User: A loop tyrosine stands out in a glutamate-rich site on this Thermoactinomycetaceae sulfurtransferase. What suits a minibinder here?

Target: MIENQAKYHISAEEFAQKFQKRELGHAQLIDVREPEEWEVYHLRDSQLIPLASLPTCVSKLDPKKPIYLFCAHGIRSLHAANFLLSQGFKDVINVDGGLAEVSIYLEENGEK

Starting binder: RREEIYEARRRVLRRQGMSPEEQIRFLIREIAREINVGRRAYRAMRRRGGDPEVIASFARRVRSAFSDLEYLMEVYREVLAEQ

This is the structural model for those sequences.
Amino acid sequence: MIENQAKYHISAEEFAQKFQKRELGHAQLIDVREPEEWEVYHLRDSQLIPLASLPTCVSKLDPKKPIYLFCAHGIRSLHAANFLLSQGFKDVINVDGGLAEVSIYLEENGEK
Amino acid sequence: RREEIYEARRRVLRRQGMSPEEQIRFLIREIAREINVGRRAYRAMRRRGGDPEVIASFARRVRSAFSDLEYLMEVYREVLAEQ
């Protein structure tokens, strides 16, 4: 269970800082919410893969690159992280607190 | 409760002549505005060094708006399935 293993977690604040500084260009930023949620608010350079679609979209992910997973609050994405680990992915990171927290830490100009 | 609040809001919109789908789209648009306004208020108050309790309240409102959006997606799927 990855809930207690720090290497599979990043805080929303730290994630937001890296995102604003453009330090995540090497990583895959995966939003597991629904399209209607995405249309309201989403991060630049992120890829939308709804949680229910993830099993059929595994081949789209590069297992050699870090994968950051996020949703509204960090719960759906934690399920996504556990699933990807079961599929052999190693470098999988849940964004704790989700976009609800990340969006608060981002400066307006840093979102573009 | 969230369900009761949004059912009451939808009843008001229904009386105004909105279809179920129109009701959901309107509420989603309101939530989008709440997220934007809440985030701007949070940033402004943080920059001024405002009251920590007020700052926290804006953060809670943003978090709640994301939760409301998630709930409305469940309702939206039900509305589309009934068509």
């Amino acid at each position: 269970m990855i809930e207690n293993q720090a290497k599979y977690h990043i805080s929303a604040e730290e994630f937001a800082q890296k995102f604003q500084k453009r330090e995540l260009g090497h990583a895959q930023l995966i939003d597991v919410r629904e399209p209607e949620e995405w249309e309201v608010y989403h991060l630049r350079d992120s890829q939308l893969i709804p949680l229910a679609s993830l099993p059929t979209c595994v081949s789209k992910l590069d297992p050699k690159k870090p994968i950051y997973l996020f949703c509204a609050h960090g719960i759906r994405s934690l399920h996504a992280a556990n699933f990807l680990l079961s599929q052999g992915f190693k470098d999988v990171i849940n964004v704790d607190g989700g976009l609800a927290e990340v969006s608060i830490y981002l400066e307006e100009n840093g979102e573009k | 409760r969230r369900e009761e609040i949004y059912e009451a809001r939808r009843r008001v919109l229904r009386r105004q002549g909105m279809s179920p789908e129109e009701q959901i789209r309107f509420l989603i648009r309101e939530i989008a505005r709440e997220i934007n306004v809440g985030r701007r208020a949070y940033r402004a108050m943080r920059r001024r060094g405002g009251d920590p309790e007020v700052i926290a309240s804006f953060a809670r409102r943003v978090r709640s708006a994301f939760s409301d959006l998630e709930y409305l997606m469940e309702v939206y799927r039900e509305v589309l399935a009934e068509q």

Model: All structures and binding effects here are inferred by computation, not observed. Each mutant alters the template, meaning the best binder so far.

User: Is Val12Gln/Ser64Asn going to bind worse?

Model: No, it is predicted to bind better and becomes the template. Neither position holds a target contact, before or after. Binder Arg43 gains a salt bridge to target Glu108, but the link to these changes is unclear.

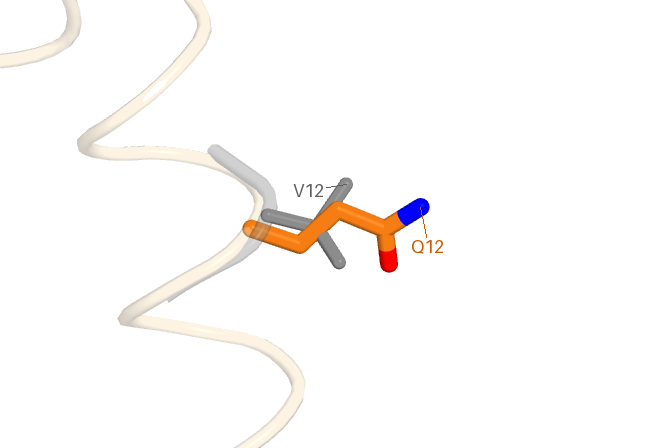
Val12Gln is shown with the old side chain gray and the new orange; target residues, otherwise blue, are too distant to appear. In every panel, a dashed line is a polar contact in that particular model; the discussion ignores those that don't recur across predictions.

User: How does Arg40Ala/Tyr42His rank against the template?

Model: They look equivalent in prediction, so the template stays. Histidine keeps tyrosine's contact with target Ile104, while alanine drops an apparently dispensable salt bridge to target Glu108.

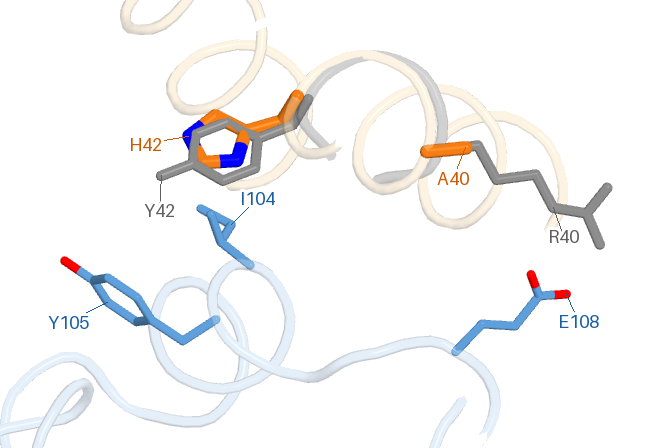
Arg40Ala/Tyr42His is shown with target Ile104, Tyr105 and Glu108.

User: Should I order Arg39Ala/Glu70Gln?

Model: No, predicted binding drops sharply. Alanine gives up arginine's packing against target Tyr41, backbone hydrogen bond to Ser103 and salt bridge to Glu111. Glutamine turns a salt bridge with target Arg76 into a hydrogen bond. Either change could be responsible.

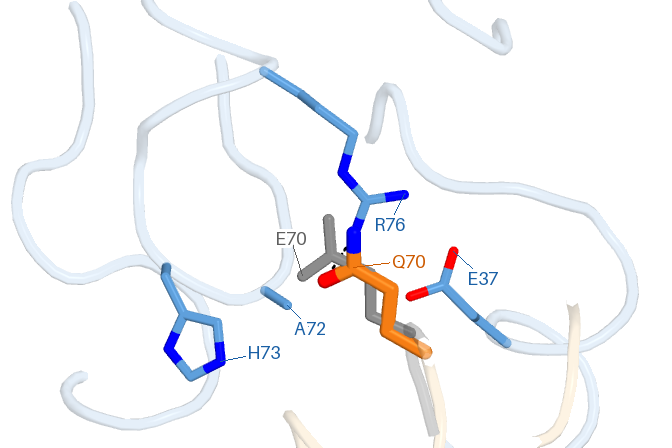
Glu70Gln is shown with target Glu37, His73 and Arg76.

User: Weaker or stronger with Arg43Leu/Val62Leu/Arg77Met?

Model: Weaker, as modelled. Binder Leu43 still meets target Glu107 and Glu108, but cannot reproduce arginine's salt bridge or hydrogen bond, a plausible cost beside an acidic loop. Binder Leu62 stays against target Ile104, and Arg77Met removes only a marginal contact.

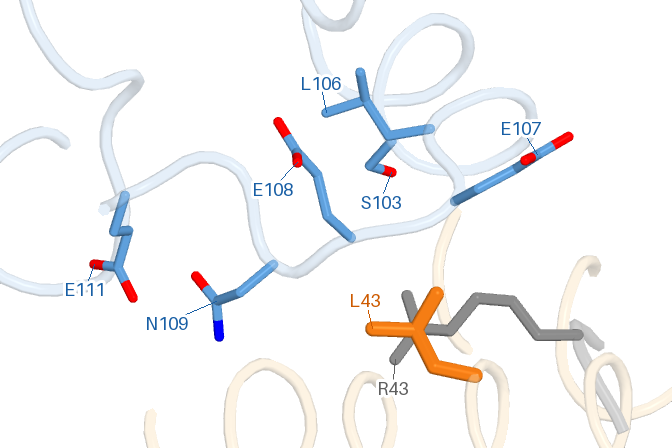
Arg43Leu is shown with target Leu106, Glu107 and Glu108.

User: Does Leu69Phe/Glu70Asp make the binder stickier?

Model: No, it is predicted to be far less sticky, with no reliable placement. Phenylalanine may crowd target Glu37 and Val40, where leucine rests, and the shorter aspartate may miss target Arg76.

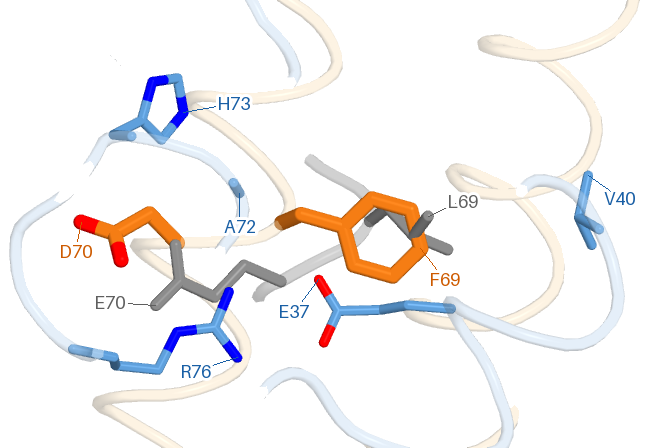
Leu69Phe/Glu70Asp is shown with target Glu37, Val40 and Arg76.

User: Will Glu3Arg/Ala32Gly/Arg61Ile bind worse?

Model: Yes, far worse in prediction. Glycine only grazes target Val40, which alanine sits against, and the other positions lack lasting target contacts. That hardly explains so large a drop.

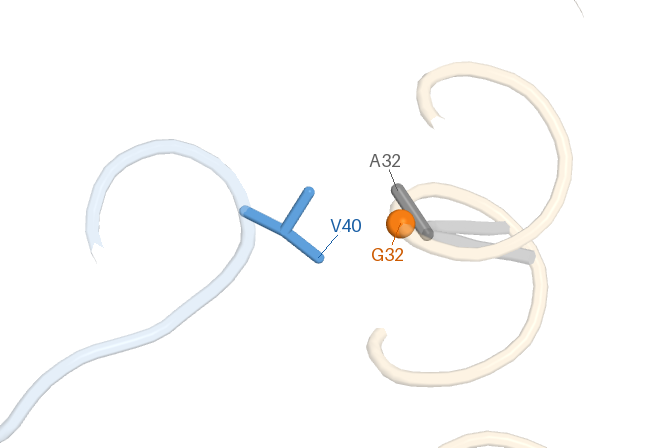
Ala32Gly is shown with target Val40.

User: Which binds more strongly, Val62Leu/Arg63Thr/Phe66Val or the template?

Model: Neither, by computation, so the template stays. The binder sits differently, and all three positions lose their contacts, including target Ile104, Glu101 and Tyr41. The tie therefore says little about the original arrangement.

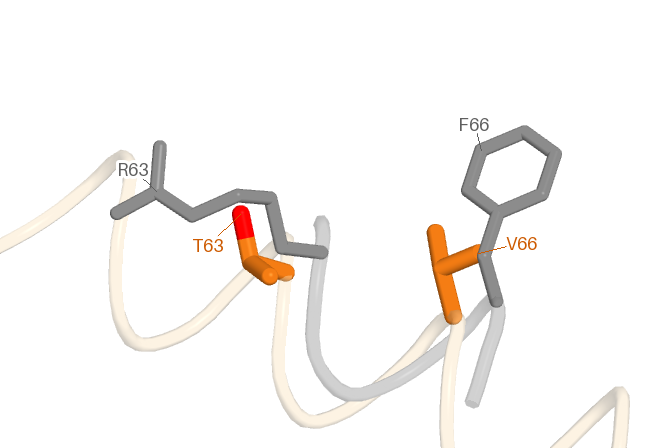
Arg63Thr/Phe66Val is shown with the old binder overlaid on the new pose and no target residue nearby.

User: Is Arg39Leu/Phe66Trp/Glu70Ser worth ordering?

Model: Yes, predicted binding improves, making it the template. Leucine trades arginine's polar bonds for packing that extends from target Tyr41 and Ser103 to Ile104. Tryptophan keeps phenylalanine's contacts with target Tyr41, Leu99 and Ala100, reaches Ala72 and hydrogen-bonds to Ser103, suggesting that a large ring with a donor suits this patch.

Serine exchanges the salt bridge to target Arg76 for a hydrogen bond to target His73, and binder Asn36 now bonds to the backbone of target Val40. No change can be credited alone.

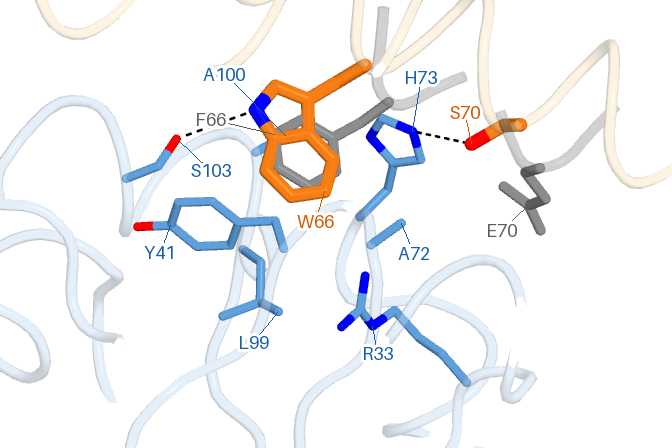
Phe66Trp/Glu70Ser is shown with target Tyr41, Ala72, His73 and Ser103.

User: Is Trp66Phe/Met73Tyr weaker or stronger?

Model: Much weaker, the prediction says. Phenylalanine loses target Ala72 and the hydrogen bond to Ser103. Tyrosine bonds to target Glu34 but abandons Glu36 and Glu37, which methionine also covers. New salt bridges elsewhere apparently cannot compensate.

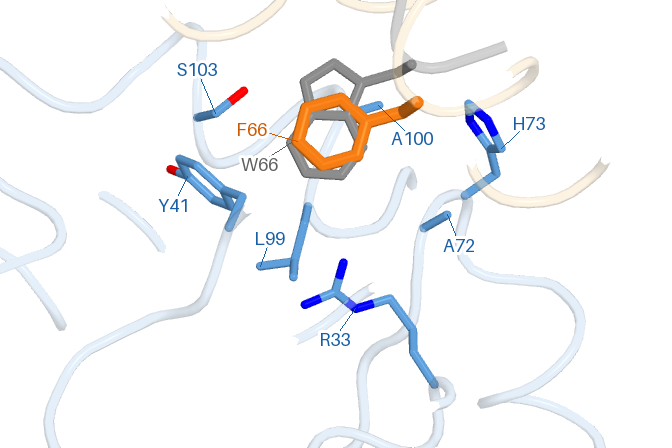
Trp66Phe is shown with target Tyr41, Ala72 and Ser103.

User: Is Arg63Tyr/Met73Ile any stickier?

Model: No, far less sticky as modelled. Tyrosine touches target Glu101 without arginine's charge pairing, and the branched isoleucine no longer reaches target Glu34. Both charge and reach may matter.

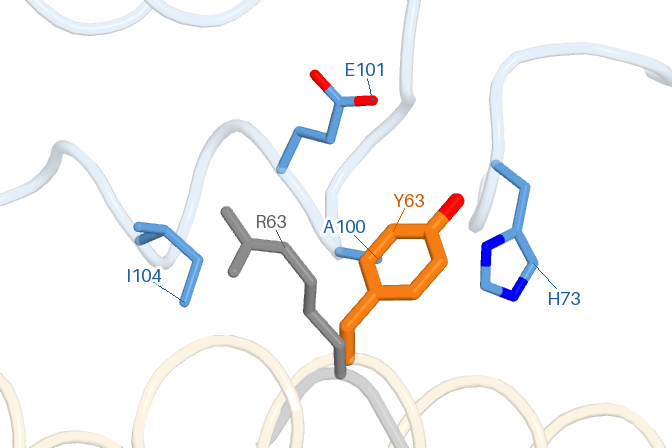
Arg63Tyr is shown with target Ala100, Glu101 and Ile104.

User: Is Met45Ala/Arg48Ala/Ser57Glu going to bind worse?

Model: No, it is expected to bind about equally, and the template stays. None of these positions engages the target in either version.

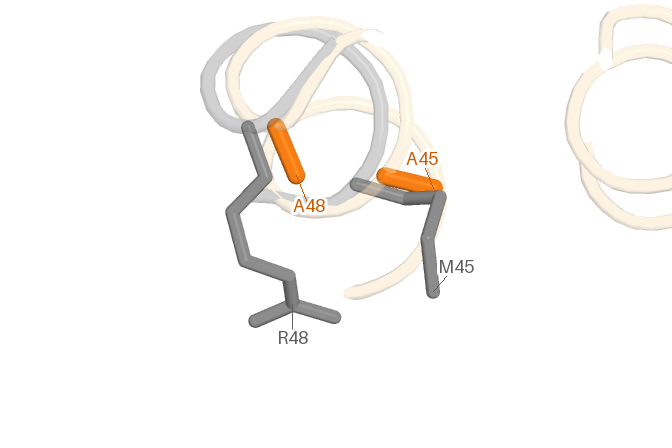
Met45Ala/Arg48Ala is shown with no target residue nearby.

User: Where does Leu39Val/Arg63Phe/Ser70Thr rank against the template?

Model: The template is predicted to bind much more strongly. The mutant shifts position, and these residues let go of their target partners, including Tyr41, Glu101 and His73. The shift obscures which change matters most.

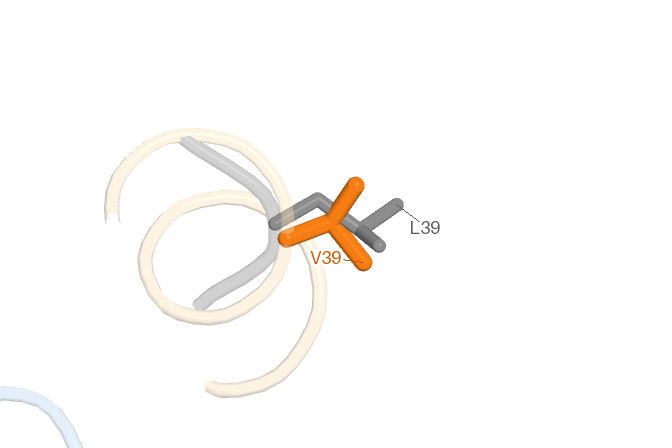
Leu39Val is shown with the old binder overlaid on the new pose and no target residue nearby.

User: Would you order Arg14Ala/Leu39Arg/Trp66Phe?

Model: No, computed binding falls steeply. Binder position 14 makes no lasting contact. The restored arginine regains its salt bridge to target Glu111, but the hydrogen bonds from binder positions 36, 66 and 70 to target Val40, Ser103 and His73 disappear. This suggests that binder Leu39, Trp66 or both matter.

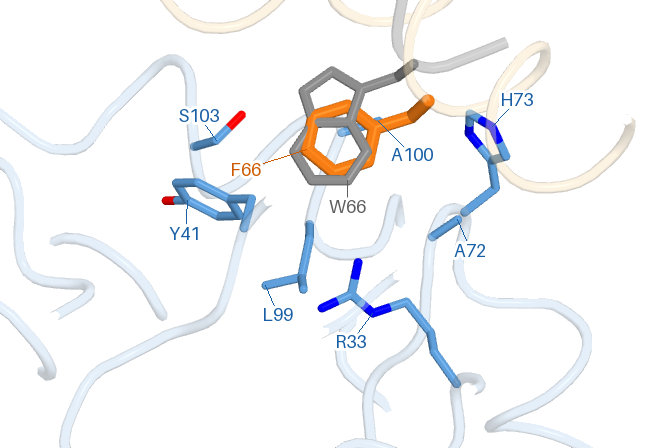
Trp66Phe is shown with target Tyr41, His73 and Ser103.

User: Weaker or stronger with Arg43Lys/Trp66Tyr?

Model: Far weaker in prediction, without a trustworthy bound structure. Both changes look conservative, yet lysine may not replace arginine beside target Glu107, and tyrosine may fit poorly into tryptophan's place by target Tyr41.

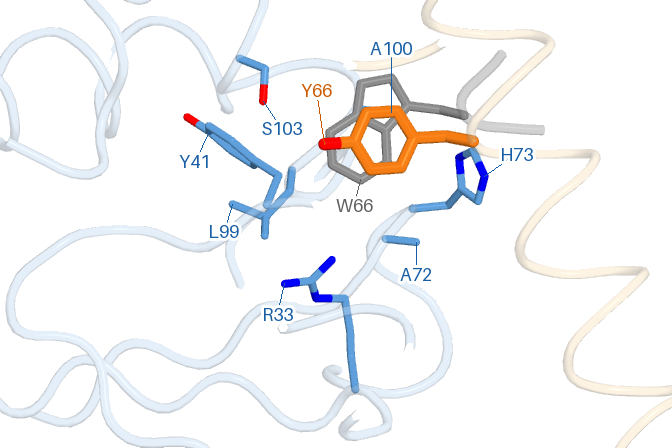
Trp66Tyr is shown with target Tyr41, Leu99 and Ser103.

User: Does Ala32Asp/Asn36Val/Val62Ile make it stickier?

Model: No, much less sticky by computation, and its placement is uncertain. Aspartate would put a charge against hydrophobic target Val40, and valine cannot supply asparagine's hydrogen bond to that residue's backbone. Isoleucine beside target Ile104 seems the mildest change.

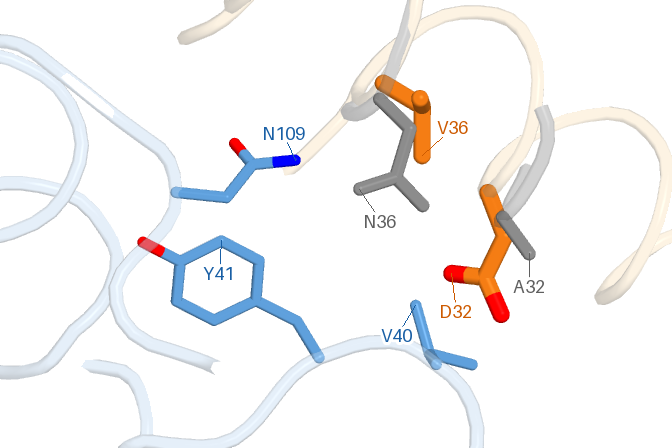
Ala32Asp/Asn36Val is overlaid on the earlier pose, with target Val40, Tyr41 and Asn109.

User: Will Tyr42Ile/Leu69Val bind worse?

Model: No, about equally as modelled, so the template stays. Contact with target Ile104 vanishes at binder position 42, and contact with target Val40 fades at position 69, suggesting neither is essential.

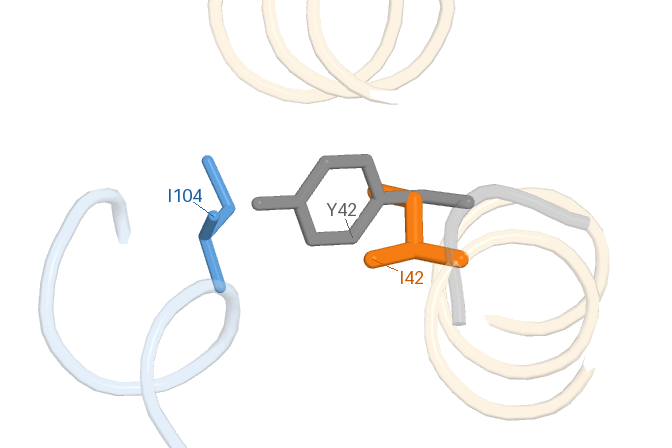
Tyr42Ile is shown with target Ile104.

User: Which is stronger, Ile35Trp/Arg43Phe/Trp66Met or the template?

Model: The template, by a wide predicted margin. The mutant has no dependable placement. It adds bulk near target Val40, removes a positive charge by target Glu107 and takes away the ring against target Tyr41, any of which could hurt.

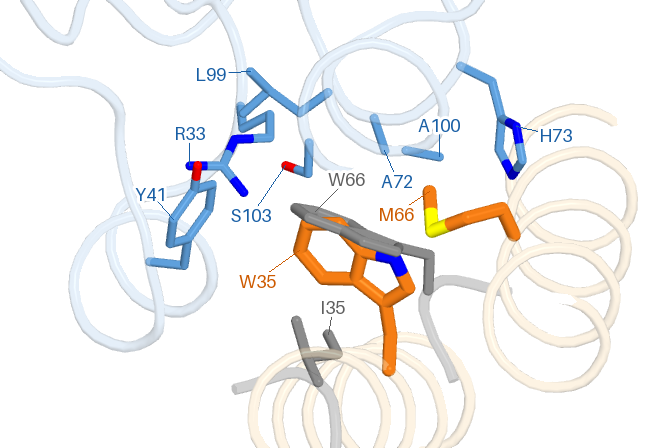
Ile35Trp/Trp66Met is shown with target Tyr41, Leu99 and Ser103.

User: If I order Ala32Trp/Ser70Met, should I expect better or worse binding?

Model: Expect far worse, with no convincing modelled complex. Large side chains replace small ones facing target Val40 and His73, so crowding is plausible, and serine's hydrogen-bonding hydroxyl is gone.

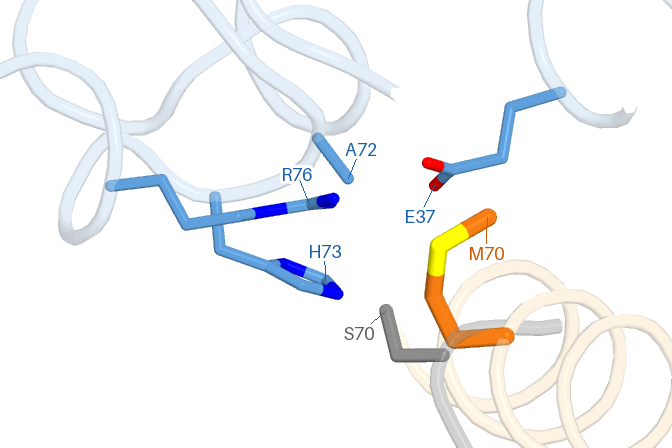
Ser70Met is shown with target Glu37, His73 and Arg76.

User: Is Tyr6Phe/Ala32Gly/Val62Ile weaker or stronger?

Model: Stronger in prediction, and it becomes the template. Isoleucine, like valine, rests on target Ile104 and may fill the space better. Glycine loosens contact with target Val40, binder position 6 stays out of the interface, and binder Arg29 gains a salt bridge to target Glu39. Ala32Gly also occurs in a much poorer mutant, so its own effect is unresolved.

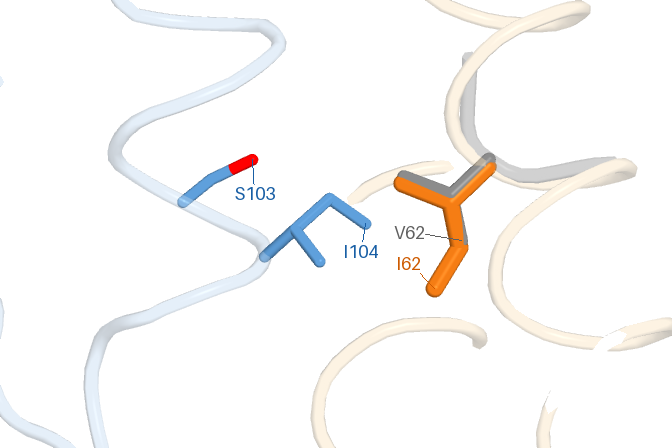
Val62Ile is shown with target Ser103 and Ile104.

User: Which design is best overall?

Model: The one combining Val12Gln/Ser64Asn, Arg39Leu/Phe66Trp/Glu70Ser and Tyr6Phe/Ala32Gly/Val62Ile. It is predicted to bind far better than the start, with a confidently modelled interface.

Final binder: RREEIFEARRRQLRRQGMSPEEQIRFLIREIGREINVGLRAYRAMRRRGGDPEVIASFARRIRNAWSDLSYLMEVYREVLAEQ

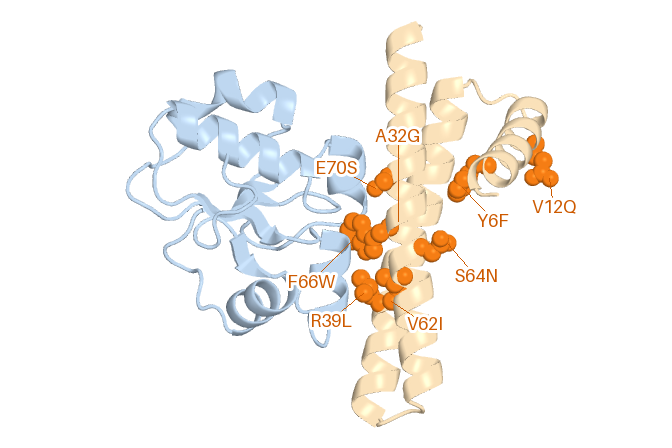
The final complex shows the target pale blue, the binder pale orange and side chains differing from the start as orange spheres.

User: What does this target want from a binder?

Model: The predictions favor a hydrophobic center on the binder's second and third helices: Leu39 and Trp66 against target Tyr41, and Ile62 against target Ile104. Binder Asn36, Trp66 and Ser70 add hydrogen bonds to target Val40, Ser103 and His73. Around that center, they favor binder Arg43 by the target's acidic loop, binder Arg63 paired with target Glu101, and flexible binder Met73 across target Glu34, Glu36 and Glu37.

Binder positions 42, 45, 48 and 57 look tolerant. Since the changes come in groups, individual roles remain inferences, but the predictions argue against replacing Trp66, Arg43 or Arg63 in this design, adding bulk or charge at position 32, or enlarging Ser70.